# Reading a nanobody interface, mutation by mutation

Target, a DUF4397 domain-containing protein from Pedobacter: MVTLKVTINGGIAPLPVKIYVDNLASTNDFRFTRDESFEEPLNLQPGKYSIMVGGKNPENGNTDVSLTGEFIDGPEPQSSFNRSTPVFSVLFFIEV

Starting binder, a 112-residue nanobody: EVQLVESGGGLVQAGGSLRLSCVASGINISNHYTAWYRQPPGNERDWVATIYRERKIYADSVKGRFTVSRDNAKNTLYLQMNSLEPEDTATYYCWDRLERIWGQGTLVTVSS

Structure prediction before any mutation:
Amino acid sequence: MVTLKVTINGGIAPLPVKIYVDNLASTNDFRFTRDESFEEPLNLQPGKYSIMVGGKNPENGNTDVSLTGEFIDGPEPQSSFNRSTPVFSVLFFIEV
Amino acid sequence: EVQLVESGGGLVQAGGSLRLSCVASGINISNHYTAWYRQPPGNERDWVATIYRERKIYADSVKGRFTVSRDNAKNTLYLQMNSLEPEDTATYYCWDRLERIWGQGTLVTVSS
Repeated sequence: MVTLKVTINGGIAPLPVKIYVDNLASTNDFRFTRDESFEEPLNLQPGKYSIMVGGKNPENGNTDVSLTGEFIDGPEPQSSFNRSTPVFSVLFFIEV
Repeated sequence: EVQLVESGGGLVQAGGSLRLSCVASGINISNHYTAWYRQPPGNERDWVATIYRERKIYADSVKGRFTVSRDNAKNTLYLQMNSLEPEDTATYYCWDRLERIWGQGTLVTVSS
């Protein structure tokens, strides 16, 4: 079980947060968006993945992004990020 | 000793192009998950692009303008940056996942 948590602080995000889950060994990738803070369980088959979270902060806001669960390897480079830039993209490598 | 060394940064006018290089020594990166990151002045280091085997993945802010590639014979990761904007001003770093190492960075300044 892998859980992605995104917390948007300081207001309402002007655009939906984008989540890209790329299976690195296949084309079985999936995409979704969220309009607000969320916690999302990801049911991933065994394999290597890149998980990208991209968004735009509310004015003077920031966003926390974390990935938790059972991993063979990762999350890398970090298991959590905080971003206060107006536009952000964070990426996790994992193996499950 | 394992090292990543970036080069190719400099001052460029908006709309211009630069090609960054990241030369790896002490390891062979041909099958590695490797990436470019950038740190704008006064900000956190942000992900830009990743290459793993044939897969190339880009941040939305650079998609269509930047291209990541790797020359396995030279053990070198590249970032081709086109249509540069002042917001692309940052120190650019390469990163190798397997070794968990960063380069020292190369500064790119885009003037208006």

The site spans strands and loops of the target. Its hydrophobic L24, M52, L91 and F93 meet the binder's aromatic Y33, W47 and Y52. Two acidic patches meet binder arginines: target D22 and D29 pair with R55 in CDR2, and target D73 and E76 with R97 and R100 in CDR3. The binder's framework adds salt bridges to target K18 and R83.

Numbering is sequential along each chain, not an antibody scheme. All structures and binding changes here are computed, not measured in a lab. Each trial modifies the current lead, initially the starting binder.

## 1. T34L and T50R

Do T34L and T50R sacrifice binding strength?

Prediction: Yes, a great deal of it.

In the lead, binder T34 in CDR1 has no steady target contact, and T50 in CDR2 only grazes target L91. The variant cannot be placed reliably on the target, so contacts do not explain the loss.

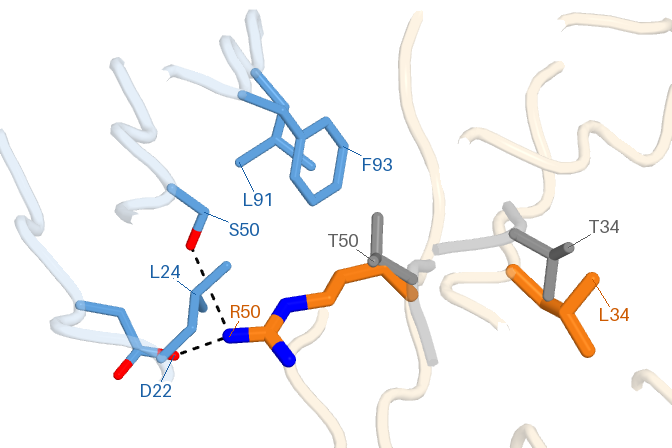
T50R and T34L near target D22, S50 and L91, with old side chains gray, new ones orange and target residues blue. Dashes in these pictures mark polar contacts in a single prediction; only those that persist from model to model count as bonds in the text.

## 2. A59P and R97N

How does affinity change with A59P and R97N?

Prediction: It falls steeply.

Binder A59 in CDR2 hardly reaches target S89, whereas R97 forms salt bridges with target D73 and E76 and rests against F93. The variant's binding position is uncertain. Losing that positive charge is a plausible cause, though proline could also strain the backbone.

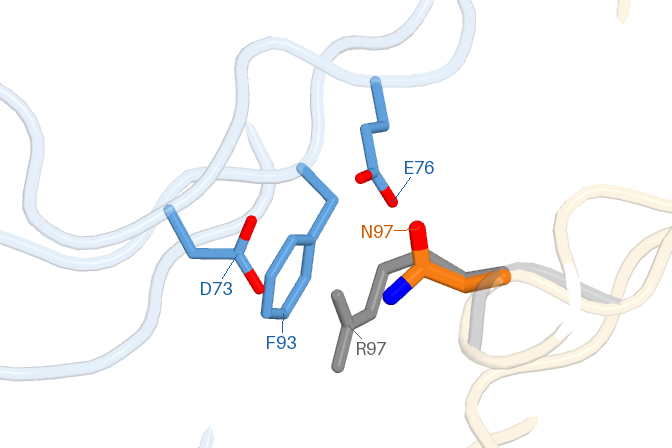
R97N laid onto the earlier design's pose, beside target D73, E76 and F93.

## 3. R55K and R100E

Up, down or flat: binding after R55K and R100E?

Prediction: Far down.

No reliable pose emerges. Lysine preserves the charge that binder R55 offers target D22 and D29, but R100E reverses the charge facing target D73 and E76. Repulsion there is the likelier explanation.

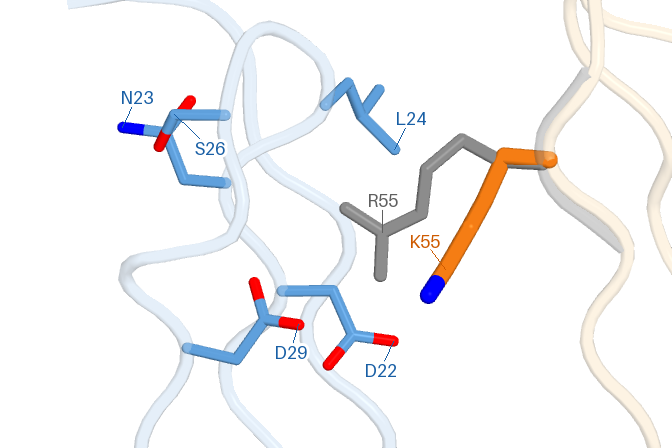
R55K laid onto the earlier design's pose, beside target D22, N23, S26 and D29.

## 4. N28T, Y33F and T50R

With N28T, Y33F and T50R, would the binder hold the target more firmly?

Prediction: Yes, more firmly.

Where threonine only brushed target L91, the longer binder R50 lies against it, forms a salt bridge with target D22 and hydrogen-bonds to target S50. Binder F33 gives up tyrosine's hydrogen bond to that serine but keeps its hydrophobic contacts. Binder position 28 in CDR1 has no steady contact either way.

T50R also appears in trial 1, so context matters: perhaps removing the tyrosine hydroxyl makes room for arginine. All three mutations enter the current lead.

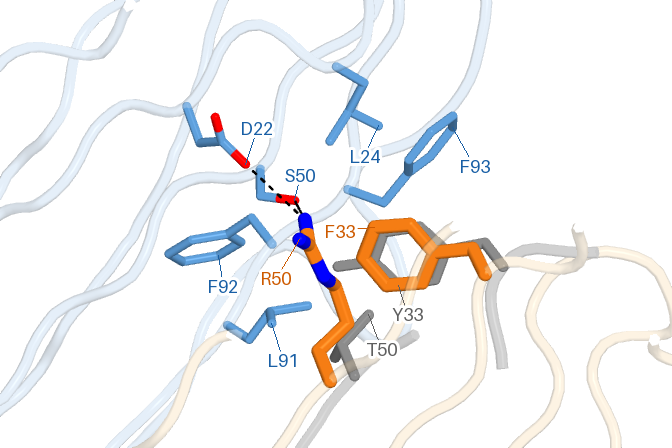
Y33F and T50R with target D22, L24, S50, L91 and F93.

## 5. F33L and R97G

Are F33L and R97G likely to harm binding?

Prediction: Yes, severely.

Binder F33 touches target L24, S50, L91 and F93, while leucine reaches only F93. Glycine at binder position 97 removes the salt bridges to target D73 and E76. Both losses probably contribute.

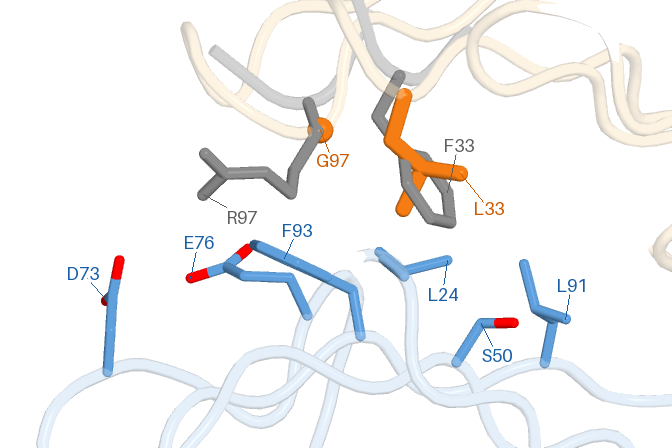
F33L and R97G with target L24, D73, E76, L91 and F93.

## 6. Y52N and R55N

Is the Y52N, R55N variant worse at binding than the current lead?

Prediction: Yes, much worse.

Binder position 52 in CDR2 trades packing against target L24 for a hydrogen bond to its backbone. Binder N55, short and neutral, loses the salt bridge to target D22 and the hydrogen bonds to the N23 and S26 backbone. The new polar contact seems poor compensation.

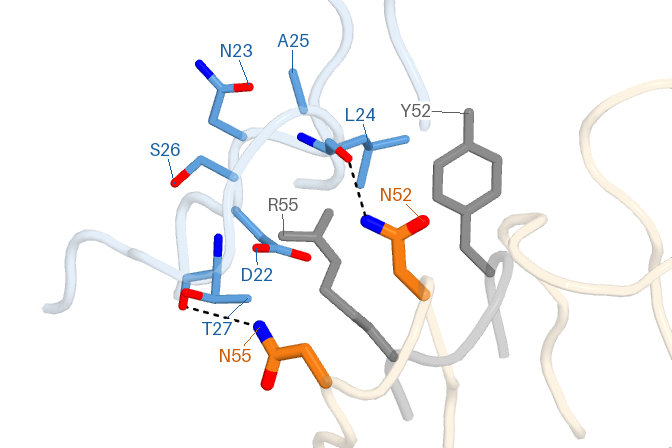
R55N and Y52N with the target stretch from D22 to T27.

## 7. Y52D and I57V

Do Y52D and I57V cost binding strength?

Prediction: Yes, the cost is large.

Binder V57 in CDR2 keeps isoleucine's contact with target M52, but binder D52 scarcely reaches target L24. Elsewhere, binder R97 loses its salt bridge to target E76. Aspartate is probably a poor substitute for a ring beside leucine, although this pair does not isolate it.

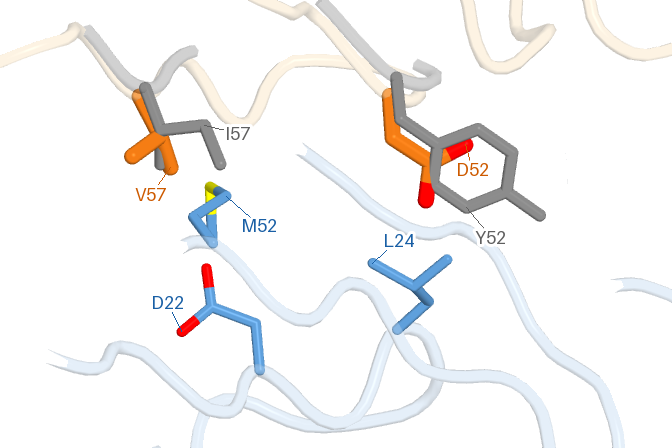
I57V and Y52D with target D22, L24 and M52.

## 8. T34L and R55K

What happens to affinity with T34L and R55K?

Prediction: It rises.

Binder K55 gives up arginine's hydrogen bonds to the target backbone but pairs with both target D22 and D29, where the lead's R55 pairs only with D22. This may suit the acidic patch better. Binder L34, like T34, has no steady target contact, so any contribution is presumably indirect.

Both mutations carry forward, although each appears earlier in a losing combination.

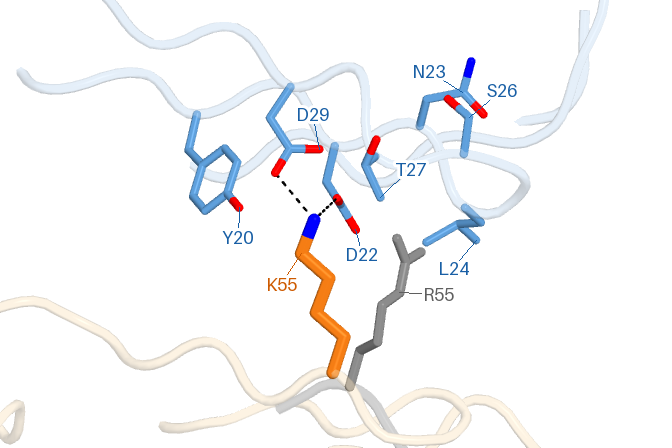
R55K with target D22, N23, S26 and D29.

## 9. K55L and R97H

Does binding go up, go down or stay flat after K55L and R97H?

Prediction: Sharply down.

In the lead, binder K55 pairs with target D22 and D29, and binder R97 with target D73 and E76. Leucine is uncharged and histidine mostly neutral, so both patches plausibly lose a partner. There is no dependable pose to confirm this.

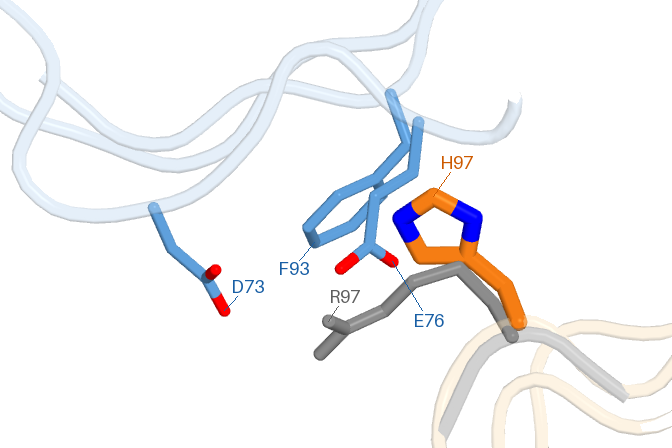
R97H laid onto the earlier design's pose, beside target D73, E76 and F93.

## 10. R50M and R97Y

Would R50M and R97Y give the binder a firmer hold?

Prediction: No, a much weaker one.

Binder M50 loses arginine's bonds to target D22 and S50 and only skims L24 and L91. Binder Y97 still lies against target E76 and F93, but a hydrogen bond to D73 replaces the salt bridges. Bulk without charge appears insufficient.

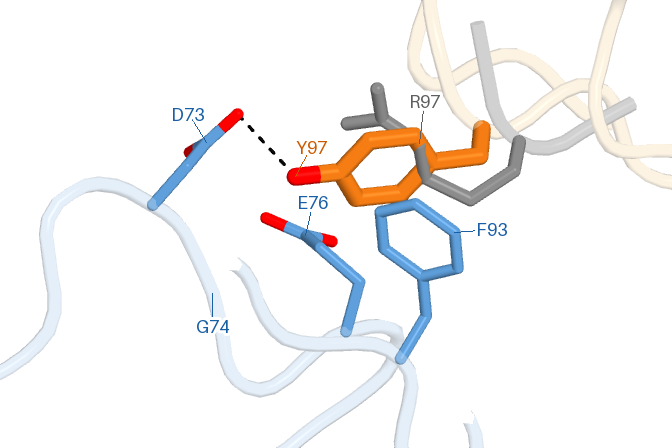
R97Y with target D73, G74, E76 and F93.

## 11. F33L and R100Y

Is binding likely to suffer from F33L and R100Y?

Prediction: Yes, greatly.

The pair removes the binder ring covering target L24, L91 and F93, along with a positive charge facing target D73 and E76. Either could matter, but the variant's placement is too uncertain to show its contacts.

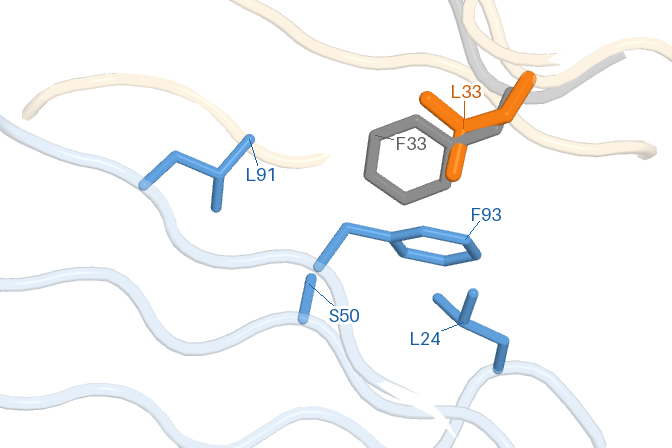
F33L with target L24, S50, L91 and F93.

## 12. R53G and I57R

Does the R53G, I57R variant bind worse than the current lead?

Prediction: No, it binds better.

Binder I57 sits against target Y20, D22 and M52. Arginine keeps the Y20 and M52 contacts and adds salt bridges to D22 and D29, so its long stem and charged tip appear to suit this mixed surface. Binder K55 lets go of target D22 and hydrogen-bonds to the backbone of target N23 and S26.

R53G in CDR2 removes only a glancing contact with target L24, and its share of the gain is unknown. Both mutations join the lead.

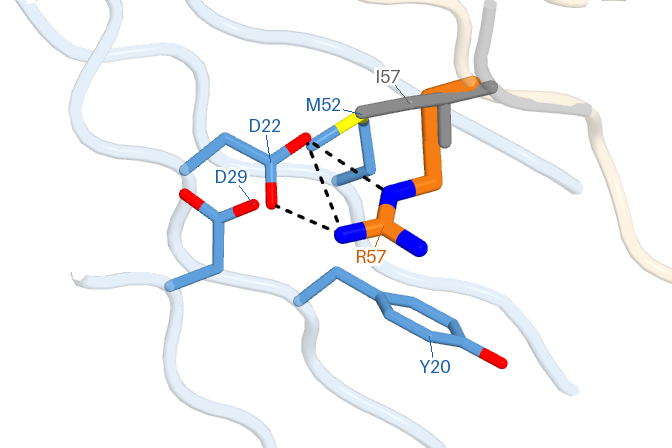
I57R with target Y20, D22, D29 and M52.

## 13. R50T and R97N

Is binding strength sacrificed with R50T and R97N?

Prediction: Yes, heavily.

Binder T50 loses the bonds to target D22 and S50 and just brushes L91. Binder N97 still touches target F93 but no longer pairs with D73 or E76. Withdrawing charge from both acidic patches probably explains the drop.

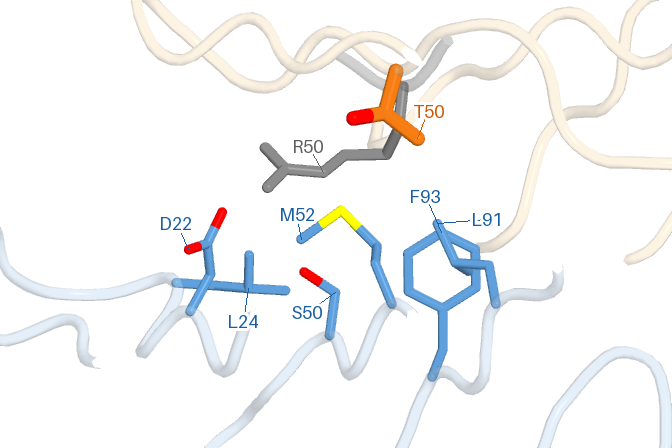
R50T with target D22, S50, M52 and L91.

## 14. K55R and R57I

How does affinity respond to K55R and R57I?

Prediction: It falls.

Binder I57 keeps the packing against target Y20 and M52 but cannot form salt bridges. Binder R55 pairs with target D22 and D29, without lysine's hydrogen bonds to the target backbone. This patch seems better served when both positions are positive.

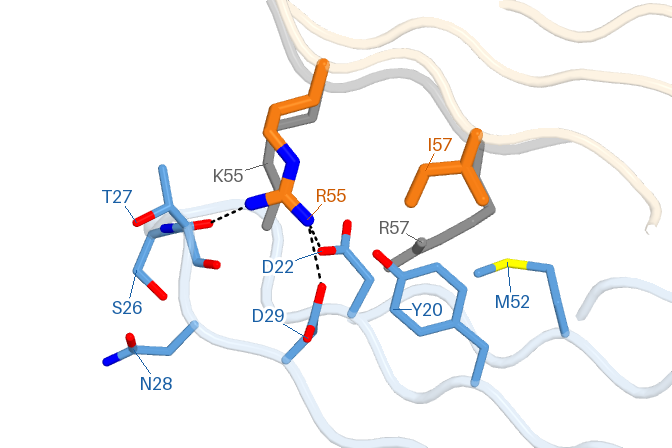
K55R and R57I with target Y20, D22, D29 and M52.

## 15. F33L, R50T and R57I

Up, down or flat: binding with F33L, R50T and R57I?

Prediction: Down by a wide margin.

The binder loses its ring against target L24, L91 and F93, plus both arginines that pair with target D22. No trustworthy pose results, and the three effects cannot be separated.

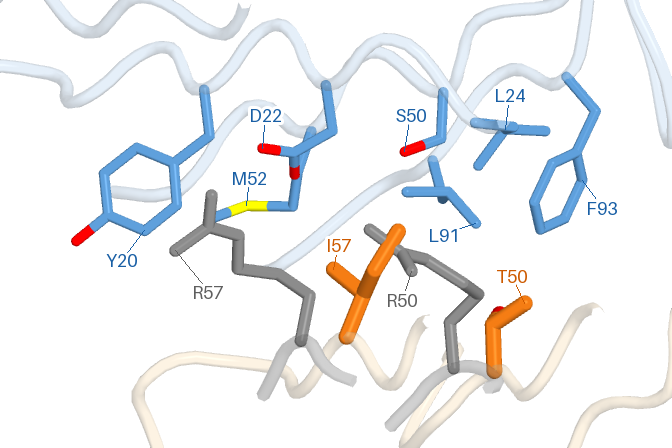
R57I and R50T with target Y20, D22, S50, M52 and L91.

## 16. F33I and Y52F

Would a binder carrying F33I and Y52F grip more firmly?

Prediction: No, far less firmly.

Binder F52 preserves tyrosine's contact with target L24. Binder I33 retains target L24 and F93 but loses S50 and L91, and framework hydrogen bonds to target S89 also disappear. The contacts point more toward F33I, whose branched side chain covers less surface than a ring.

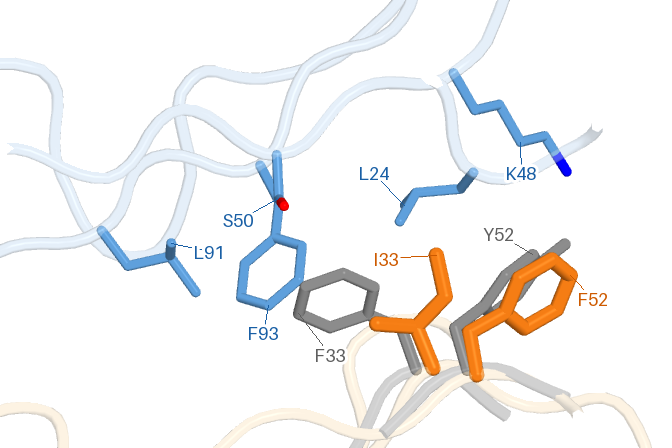
F33I and Y52F with target L24, S50, L91 and F93.

## 17. F33Y and K55Q

Are F33Y and K55Q likely to be harmful to binding?

Prediction: Yes, very harmful.

Binder Y33 touches the same target residues as phenylalanine. Binder Q55, however, only grazes target S26, losing the D29 salt bridge, the L24 contact and the backbone hydrogen bonds. That makes K55Q the stronger suspect, though the added hydroxyl may also matter.

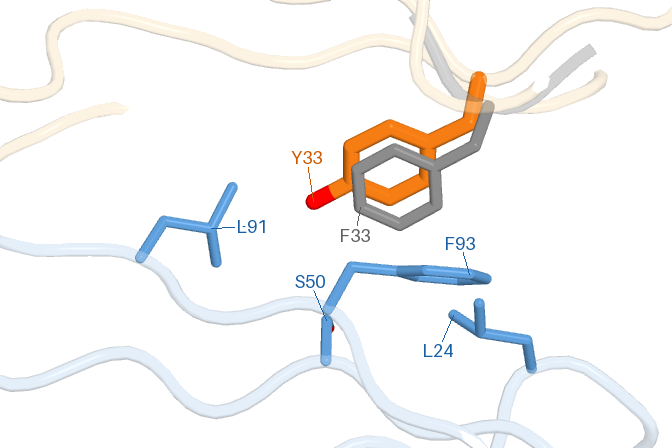
F33Y with target L24, S50, L91 and F93.

## 18. F33Y, K55R and R97L

Is the F33Y, K55R, R97L variant a poorer binder than the current lead?

Prediction: Yes, poorer.

Binder Y33 keeps the hydrophobic contacts and hydrogen-bonds to target S50. Binder R55 keeps the backbone hydrogen bonds while pairing with target D22 instead of D29. Binder L97 still rests against target E76 and F93 but forms no salt bridges, a likely source of the decline.

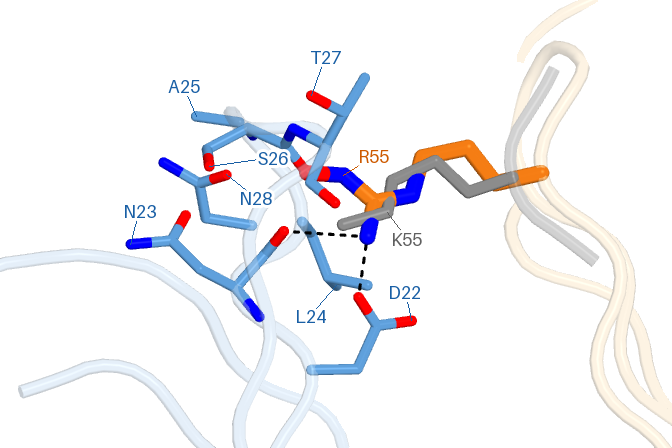
K55R with target D22, N23, L24 and S26.

## The final design

The best design comes from trial 12 and carries N28T, Y33F, T34L, T50R, R53G, R55K and I57R. It is predicted to bind far better than the starting binder, and its interface is modelled with confidence.

Final sequence: EVQLVESGGGLVQAGGSLRLSCVASGITISNHFLAWYRQPPGNERDWVARIYGEKKRYADSVKGRFTVSRDNAKNTLYLQMNSLEPEDTATYYCWDRLERIWGQGTLVTVSS

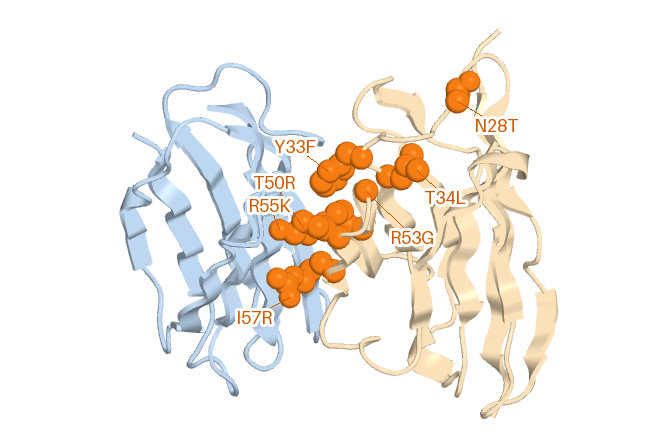
The whole final complex, with the target pale blue, the binder pale orange and side chains that differ from the start as orange spheres.

## What this target wants from a binder

Every trial combines mutations, so preferences at single positions are inferences. The predictions favor aromatic rings on the hydrophobic surface: binder F33 over target L24, L91 and F93, and binder Y52 against target L24.

They also favor long, positive side chains at both acidic patches. Binder R50 and R57 engage target D22 while packing against nearby residues, and binder K55 joins R57 at target D29 and bonds to the target backbone. Binder R97 and R100 pair with target D73 and E76.

Other binder contacts go untested, including W47 against target M52 and L91, W95 against target P77, and the salt bridges from D46 and D60 to target R83 and K18.

The predictions disfavor leucine or isoleucine at binder position 33, small polar residues at 52, neutral replacements for the positive charges at 50, 55, 57, 97 and 100, and an acidic side chain facing target D73 and E76.